A tryptophan of the target, flanked by a histidine and a methionine, marks the site considered here, where it meets a tryptophan of the binder. The target is a putative phthiotriol/phenolphthiotriol dimycocerosates methyltransferase from Hyphomicrobiales, and the binder is a 75-residue minibinder that engages it with two helices. All structures and outcomes are computed, not measured.

Target sequence: MSDHDTYDLPDKATAPEAFKSRIQRFYGYWNRRVDGLPFGEVSLFMNWGYLPSGQDEARLLPTPNAVNASSVRLILELVGDTDLAGRDVLDIGCGRGGTVHTLLNYFQPRGVTGIDLTPENIAFCRRAVDAPRSRFLEGDAEQLPFADQSFDVVTNVESSHCYPHIARFYAEVARVLRPGGTFLYTDVFDRDDVMARRAEMGACGLDVLGDRDITPNVMLARAAEGDAQLAGFGAGAPAEEDVTAQSDARVLDLIMARPGSEMQVAMTEGRLSYRILRARKRERLSSRLRGPHRG

Starting binder sequence: DKEFERKKEKLRKEYVKEVLKQAKKLFKKLDKKVKKAKKKSLIKVWLVAKAEFVKHMDIFMELYSEFEEKVEAAR

Here is the predicted structure of the unmutated complex.
């Protein structure tokens, strides 16, 4: 067997567990790479970021650090005017904890739970996001280890593209939300798939109330940050790690959607669309509302 | 000592040379995989890149481990 056969991306449909395992290995290695950087201990995000367009760019509010600025802004845009005060929040695919950290810092939730498939991410979260109202668990977005109706709000940020059974994920989101609960959801999609994803959410009882195409704002973030992020990978590393970091530049271009990459070009051409979707779990009808008096 | 440090530097140069050789090979193969995935979807391209990163890391970690073994043997 050649090395190439063992590394080809497993098919989601026929080998979903092998697919999950490969994705878990990716995030494990990604976590190690980020930990080796000069700013590794404050690198809390893996999302592509968001920058306001037009004249407001120069008026961005300060963020905890320059490394996270556009990633924090994406979370603020995702939340929008949603009231998180006193709410139980679940972040599915929590990565290195940036979303959980942002929700705690900028809003007043009762608590935020982060769950991620990758053990290394959870270990990092527990070190870096050490807050009384946070907790972190290893787990699978398609089979959540929570009781029905345990959360008021679910967030999912740039993670669902990694799930082999997206409808199962939506069903789990709906299951763990309380009736009337909110799903705050953002990812990049092949543009033509967005309607299908919305239909699948609706079939699970998640009514889409908002759908923003934030592709231009994500592209601004990639343009502003791409060269600095790549340079950071090389700048303080030992000589041996420096060589490997520079040797990965092509694959890093794709993963980070850097200017000139196929991902960035596809966003420019409108074939990829980065969306913020806000959905509400359908309220249950009481038997009195459906009763015989209707007819 | 100075003899060990000279041996170590020689081994480091060979390690770097092998990493660069493997990187060129991996880039060429990545481009072929990207072209194929692009026919299906751009999200597929992104996922292929993530899978390829795993391959790069496994290969580069193996090379580093071999380098460390040679340095220890030269002590």
């Amino acid at each position: 067997m050649s090395d190439h056969d063992t590394y080809d991306l497993p098919d989601k449909a026929t080998a979903p567990e092998a697919f999950k395992s490969r994705i878990q290995r990716f995030y494990g290695y990604w976590n190690r790479r980020v930990d080796g950087l000069p700013f590794g201990e404050v690198s809390l995000f893996m999302n592509w970021g968001y920058l306001p367009s037009g004249q407001d760019e120069a008026r961005l509010l300060p963020t905890p650090n320059a490394v996270n600025a556009s990633s924090v802004r994406l979370i603020l845009e995702l939340v929008g005017d949603t009231d998180l005060a006193g709410r139980d929040v679940l972040d599915i695919g929590c990565g290195r904890g940036g979303t959980v950290h942002t929700l705690l810092n900028y809003f007043q939730p009762r608590g935020v739970t982060g769950i991620d498939l990758t053990p290394e991410n959870i270990a990092f979260c527990r070190r870096a996001v050490d807050a009384p109202r946070s907790r972190f668990l290893e787990g699978d977005a398609e089979q959540l280890p929570f009781a029905d109706q345990s959360f008021d709000v679910v967030t999912n940020v740039e993670s669902s593209h990694c799930y082999p059974h997206i409808a199962r994920f939506y069903a789990e989101v709906a299951r763990v939300l309380r009736p009337g609960g909110t799903f705050l959801y953002t990812d990049v999609f092949d543009r033509d798939d967005v309607m299908a994803r919305r239909a699948e959410m609706g079939a699970c009882g998640l009514d889409v109330l908002g759908d923003r195409d934030i592709t231009p704002n994500v592209m601004l973030a990639r343009a502003a940050e791409g060269d600095a992020q790549l340079a950071g990978f090389g700048a303080g590393a030992p000589a041996e790690e420096d060589v490997t970091a520079q040797s990965d530049a092509r694959v890093l271009d794709l993963i980070m959607a850097r200017p000139g990459s196929e991902m960035q070009v596809a966003m420019t051409e409108g074939r990829l669309s980065y969306r913020i979707l806000r959905a509400r779990k359908r309220e249950r009808l009481s038997s009195r509302l459906r009763g015989p008096h209707r007819g | 000592d100075k003899e060990f440090e000279r041996k170590k530097e020689k081994l480091r140069k060979e390690y770097v040379k092998e990493v660069l050789k493997q990187a060129k090979k991996l880039f060429k193969k990545l481009d072929k995989k990207v072209k194929k995935a692009k026919k299906k979807s751009l999200i597929k391209v992104w996922l292929v890149a993530k899978a390829e990163f795993v391959k790069h890391m496994d290969i580069f970690m193996e090379l580093y481990s071999e380098f460390e073994e040679k340095v220890e043997a030269a002590r």

## Variant 1: A51R/F53I

Swapped into the starting design, A51R/F53I is predicted to impair binding severely. In the binder's second helix, A51 lies against target L9 and R22; arginine gains a salt bridge to target D8 but brings its positive charge near R22. Isoleucine at 53 loses the phenyl ring's contacts with target W30 and R33. Either repulsion or poorer aromatic packing could be responsible.

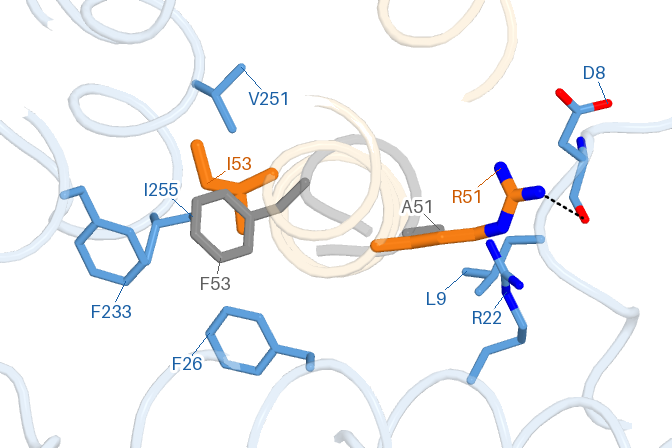
F53I and A51R near target D8, R22 and F26, with old side chains in gray, new ones in orange and target residues in blue. Throughout, dashed lines are the polar contacts of just the one model drawn; some don't hold up in repeat predictions, and the text doesn't count them.

## Variant 2: L30A/V34A/L47M

For L30A/V34A/L47M, we would expect much weaker binding than for the starting design. The alanines withdraw the first helix's packing against target R250, V251, L254 and E262. Methionine at 47 reaches beyond target F19 to I23 and C162, but apparently cannot compensate.

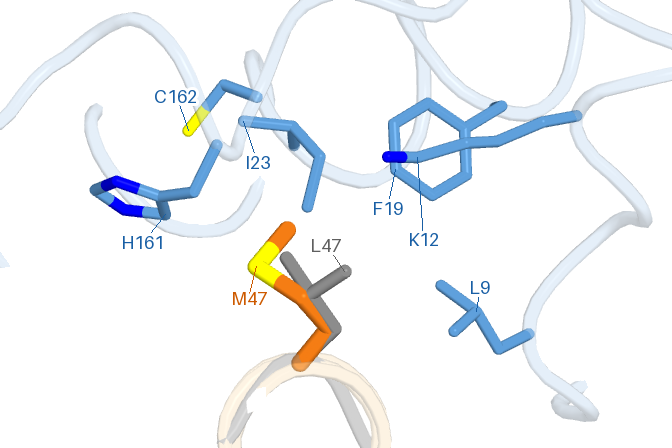
L47M beside target F19, I23 and C162.

## Variant 3: L47S/D58T

Relative to the starting design, L47S/D58T probably binds far worse. Binder L47 originally touches target F19, while D58 forms hydrogen bonds to target Y7 and Y29 and a salt bridge to R25. The variant cannot be placed reliably, so blaming the lost hydrophobic bulk or negative charge remains an inference.

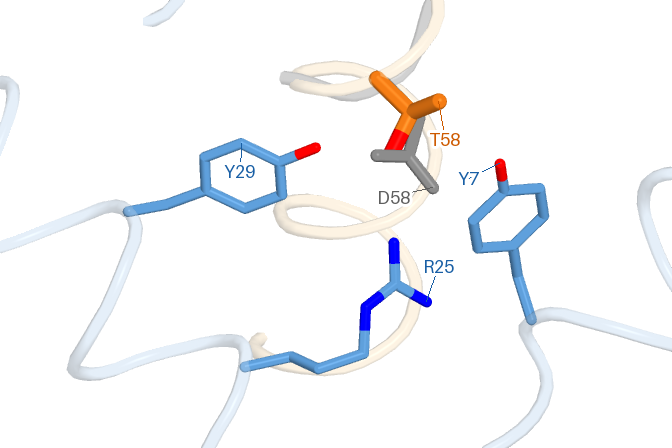
D58T, overlaid on the earlier design's pose, with target Y7, R25 and Y29.

## Variant 4: D31E/L42Y

Introduced into the starting design, D31E/L42Y boosts predicted binding. Tyrosine at the start of the second helix retains the backbone hydrogen bond to target D190 and extends packing from A266 and L272 to E262 and R271. Glutamate at 31 preserves the salt bridge to target R250, although it approaches the like-charged E262. The broader ring is a plausible source of the gain, but neither substitution is tested alone. Both are carried forward.

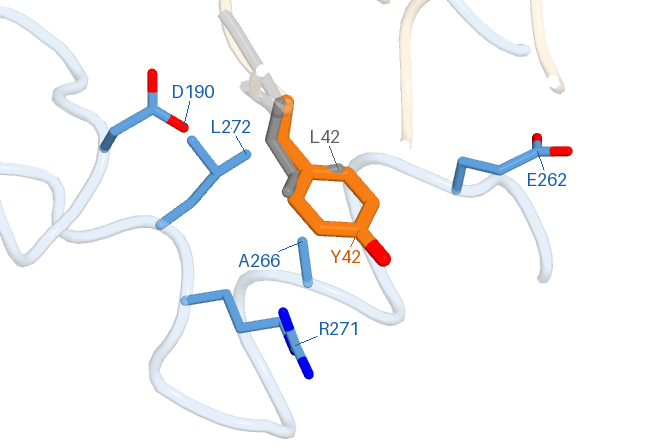
L42Y among target D190, E262, A266, R271 and L272.

## Variant 5: A23G/F27N/F60Q

With A23G/F27N/F60Q, binding is expected to be stronger than that of the best design so far. Two phenylalanines give way to amides: binder N27 hydrogen-bonds to the backbone of target S247, and Q60 to target D248 while still touching T244. Position 23 only grazes target S247, before and after. Hydrogen bonding may suit this polar stretch, though the contributions cannot be separated. All three substitutions are kept.

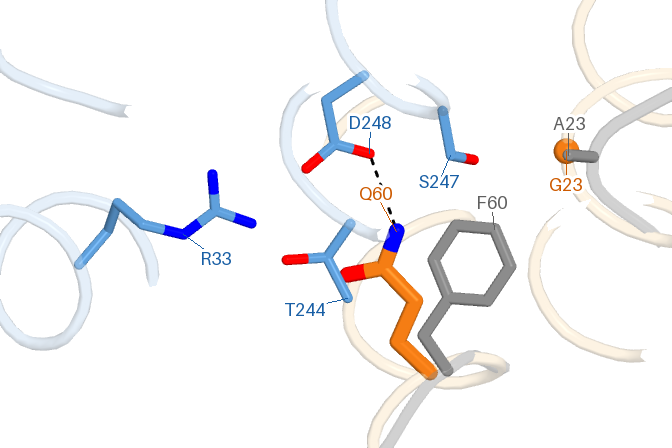
F60Q and A23G near target T244, S247 and D248.

## Variant 6: L47P/F53I/D58E

Compared with the best design so far, L47P/F53I/D58E is predicted to bind far worse. No dependable placement emerges to explain why. Proline may distort the second helix, while the other substitutions alter residues that engage target F26, Y29 and R25.

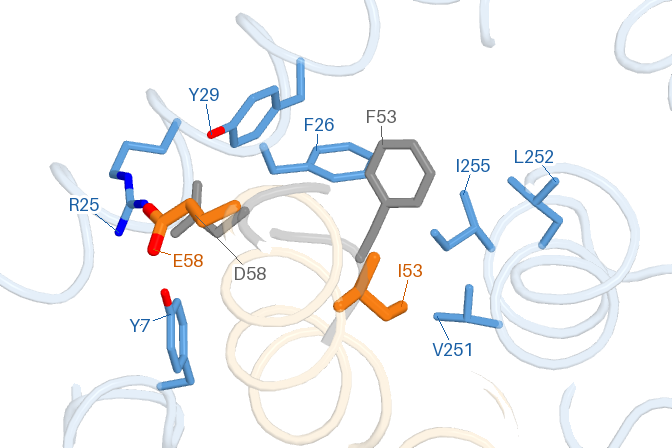
F53I and D58E, overlaid on the earlier design's pose, with target R25, F26 and Y29.

## Variant 7: W46L/K55E

Swapped into the best design so far, W46L/K55E leaves predicted binding essentially unaltered and is not retained. Leucine still meets target W48, H161, I255 and M263, but gives up E158, V188 and the hydrogen bond to the I255 backbone. Binder E55 stays against target Y7, now near the acidic D5. A smaller hydrophobic residue appears adequate at 46.

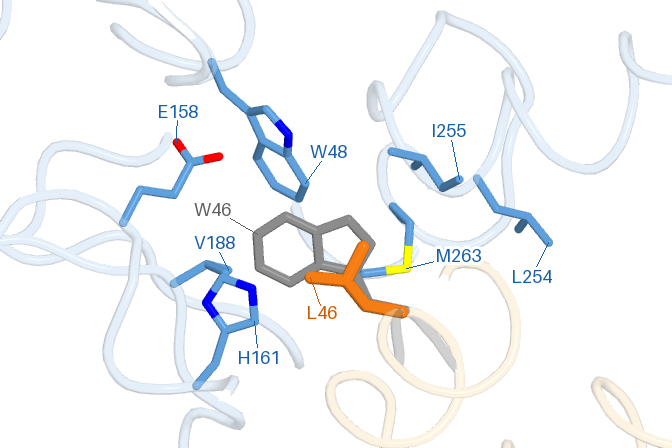
W46L among target W48, H161, I255 and M263.

## Variant 8: W46L/K55Y

For W46L/K55Y, we would expect binding on par with the best design so far. Leucine behaves as before, and binder Y55 adds packing and a hydrogen bond to target H4. The repeated result suggests that the indole at 46 is dispensable, but neither substitution is adopted.

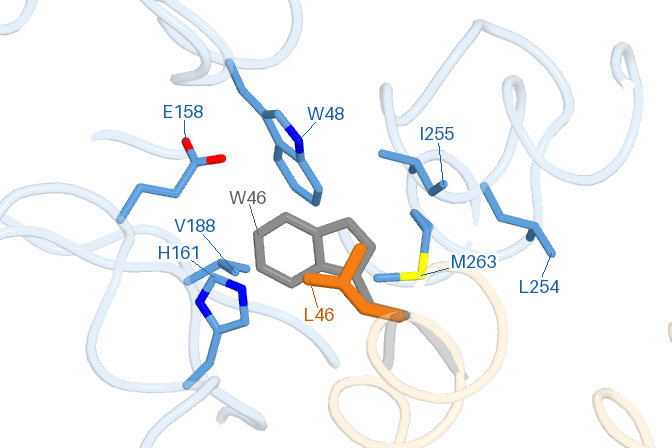
W46L with target W48, E158, V188 and I255.

## Variant 9: Y15M/V19L/L47M

Relative to the best design so far, Y15M/V19L/L47M probably binds about the same, and it is set aside. The first-helix substitutions loosen contact with target E240 and V243, while M47 adds target I23, H161 and C162. Methionine's apparent acceptability here points to the alanines as the problem in variant 2.

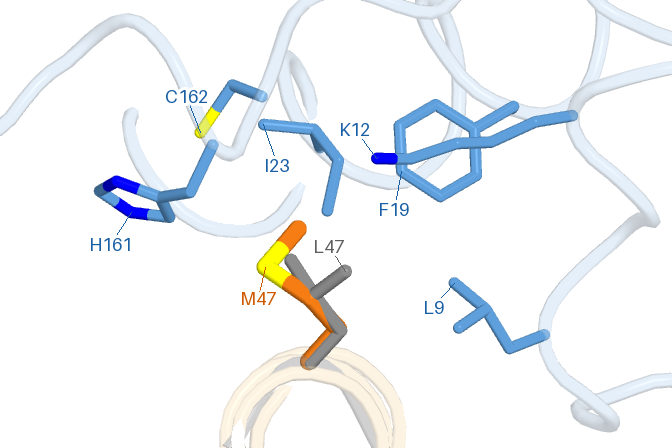
L47M beside target F19, I23, H161 and C162.

## Variant 10: S41Y/A49V/A51Q

Placed in the best design so far, S41Y/A49V/A51Q sharply impairs modelled binding. In the binder's loop, tyrosine forfeits serine's hydrogen bond to target D190. Valine at 49 adds contact with target V251 and I255, and glutamine at 51 trades target L9 for F19. Binder N27 also loses its hydrogen bond, so the extra bulk may shift how the helices sit.

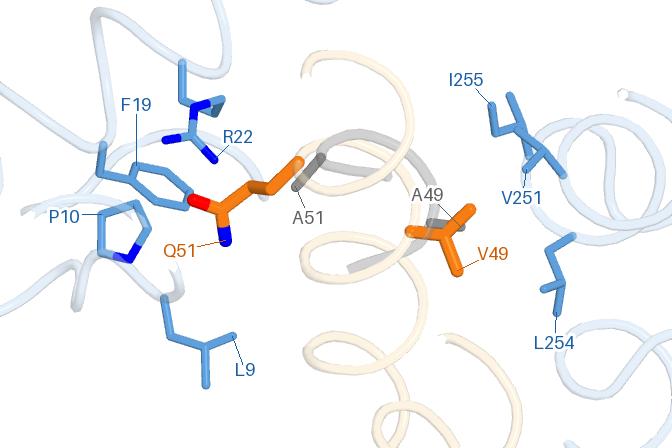
A51Q and A49V near target F19, R22, V251 and L254.

## Variant 11: L30Q/Q60N

With L30Q/Q60N, binding is expected to be weaker than that of the best design so far. Leucine at 30 rests on target R250, V251 and L254, whereas glutamine scarcely reaches V251. The shorter amide at 60 hydrogen-bonds to target S247 instead of D248. Lost hydrophobic packing is a likely contributor.

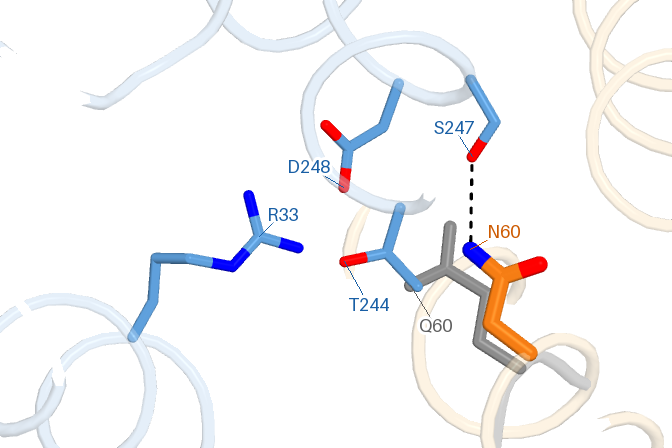
Q60N near target T244, S247 and D248.

## Variant 12: Y42P/K55Y/H56R

Against the best design so far, Y42P/K55Y/H56R is predicted to bind similarly and is not kept. Proline, lacking an amide hydrogen, loses the backbone bond to target D190 but preserves the neighbouring packing. Binder R56 forms a salt bridge with target D248, and Y55 remains on target Y7. Gains and losses may cancel.

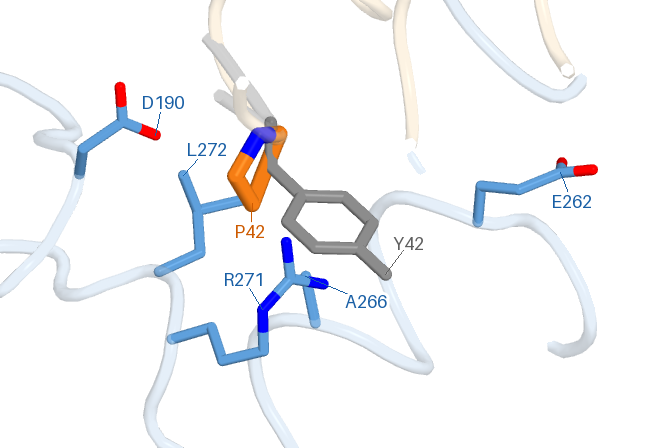
Y42P beside target D190, A266, R271 and L272.

## Variant 13: L20K/L30K

Introduced into the best design so far, L20K/L30K weakens predicted binding. Lysine at 20 maintains contact with target V243, but lysine at 30 loses target L254 and puts a positive charge beside R250. This again suggests that position 30 needs nonpolar bulk.

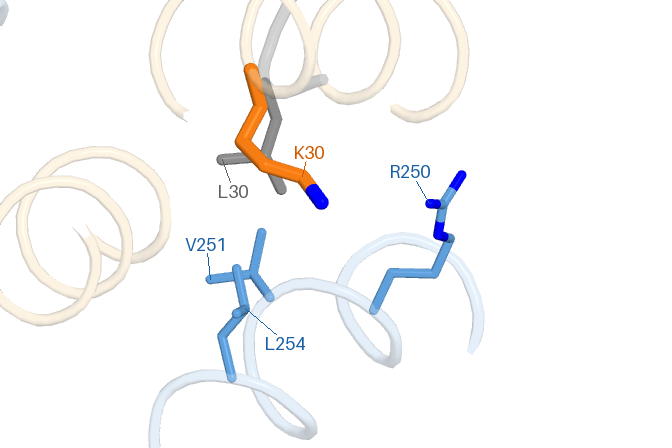
L30K against target R250, V251 and L254.

## Variant 14: Y42R/F53M/Q60H

For Y42R/F53M/Q60H, we would expect binding to match that of the best design so far, which stays in place. Binder R42 and H60 preserve the hydrogen bonds to target D190 and D248, although R42 sits near target R271. Methionine at 53 loses target Y29, W30, R33 and L252 but keeps F26, V251 and I255, so an aromatic ring seems unnecessary in this combination.

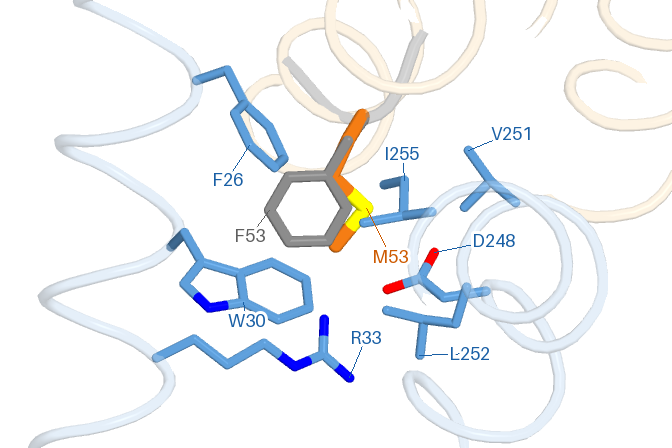
F53M among target F26, W30, V251 and I255.

## Variant 15: K29E/Q60F

Relative to the best design so far, K29E/Q60F probably binds equally well and is not adopted. The restored phenylalanine replaces the hydrogen bond to target D248 with packing on S247 and D248, while binder E29 approaches target D5. This casts doubt on glutamine at 60 as the sole source of the gain in variant 5.

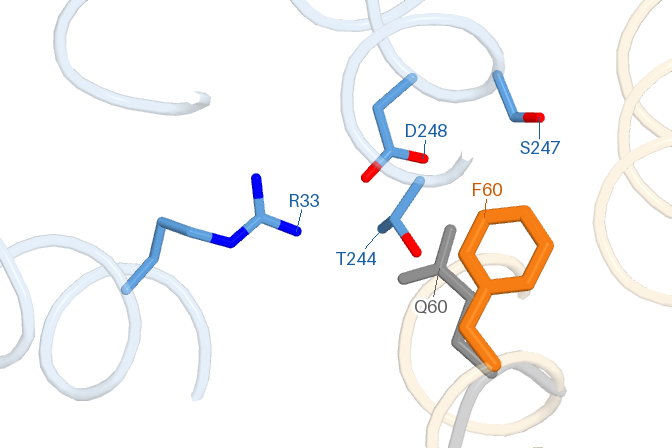
Q60F near target T244, S247 and D248.

## Variant 16: G23R/L30A

Swapped into the best design so far, G23R/L30A impairs computed binding. Arginine gains a hydrogen bond to target S247 and a salt bridge to D248, but alanine at 30 makes no lasting contact. Losing the leucine plausibly outweighs the new polar interactions.

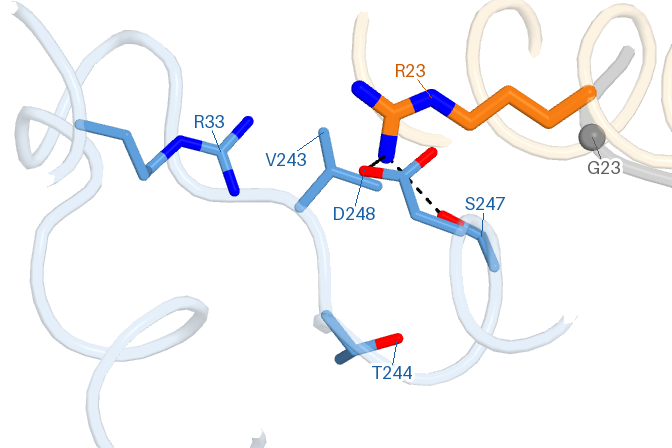
G23R beside target V243, S247 and D248.

## Variant 17: V16L/K50N/K55E

With V16L/K50N/K55E, expected binding is level with the best design so far, and nothing is carried forward. Asparagine at 50 still touches target F26 but loses lysine's hydrogen bonds to Y27 and H161. Binder L16 adds contact with target E240, and E55 stays on target Y7. The lost bonds either matter little or are offset.

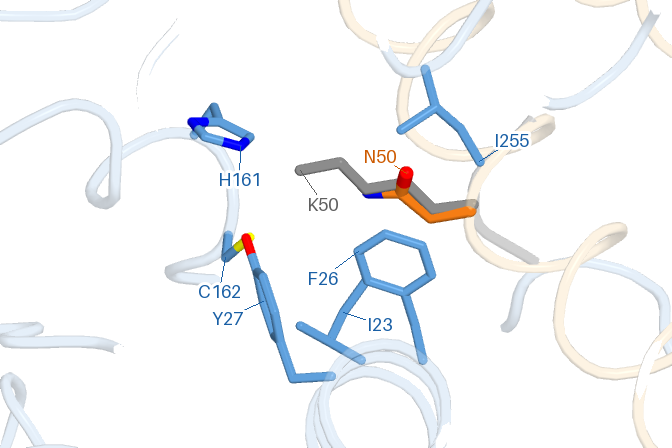
K50N near target F26, Y27 and H161.

## The resulting design and the preferences of the site

The best design overall is variant 5, which carries A23G/F27N/D31E/L42Y/F60Q. Its interface is modelled with confidence, and it is predicted to bind far better than the starting design.

Final binder sequence: DKEFERKKEKLRKEYVKEVLKQGKKLNKKLEKKVKKAKKKSYIKVWLVAKAEFVKHMDIQMELYSEFEEKVEAAR

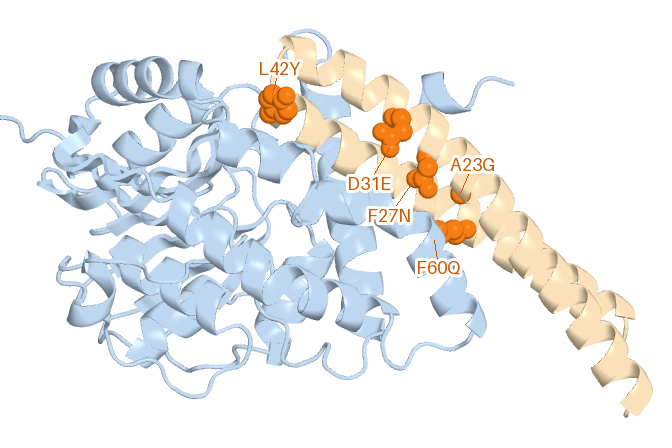
The final complex, with the target in pale blue, the binder in pale orange and side chains that differ from the start as orange spheres.

The predictions most consistently favor leucine at binder position 30, against target R250, V251 and L254; every variant with alanine, glutamine or lysine there fares worse, though always alongside other substitutions. They also favor E31 with Y42, facing target R250 and the A266/R271/L272 patch respectively, and the combination of G23, N27 and Q60 along target T244 to D248.

In the second helix, the favored side chains are hydrophobic at 46 (tryptophan or leucine), 47 (leucine or methionine) and 53 (phenylalanine or methionine), while 55 accepts varied chemistry. On evidence from combined substitutions only, the predictions also favor keeping the small alanines at 49 and 51, serine at 41 for target D190, and aspartate at 58 for target Y7, R25 and Y29. They argue against added bulk at 49 and 51, serine or proline at 47, and isoleucine at 53.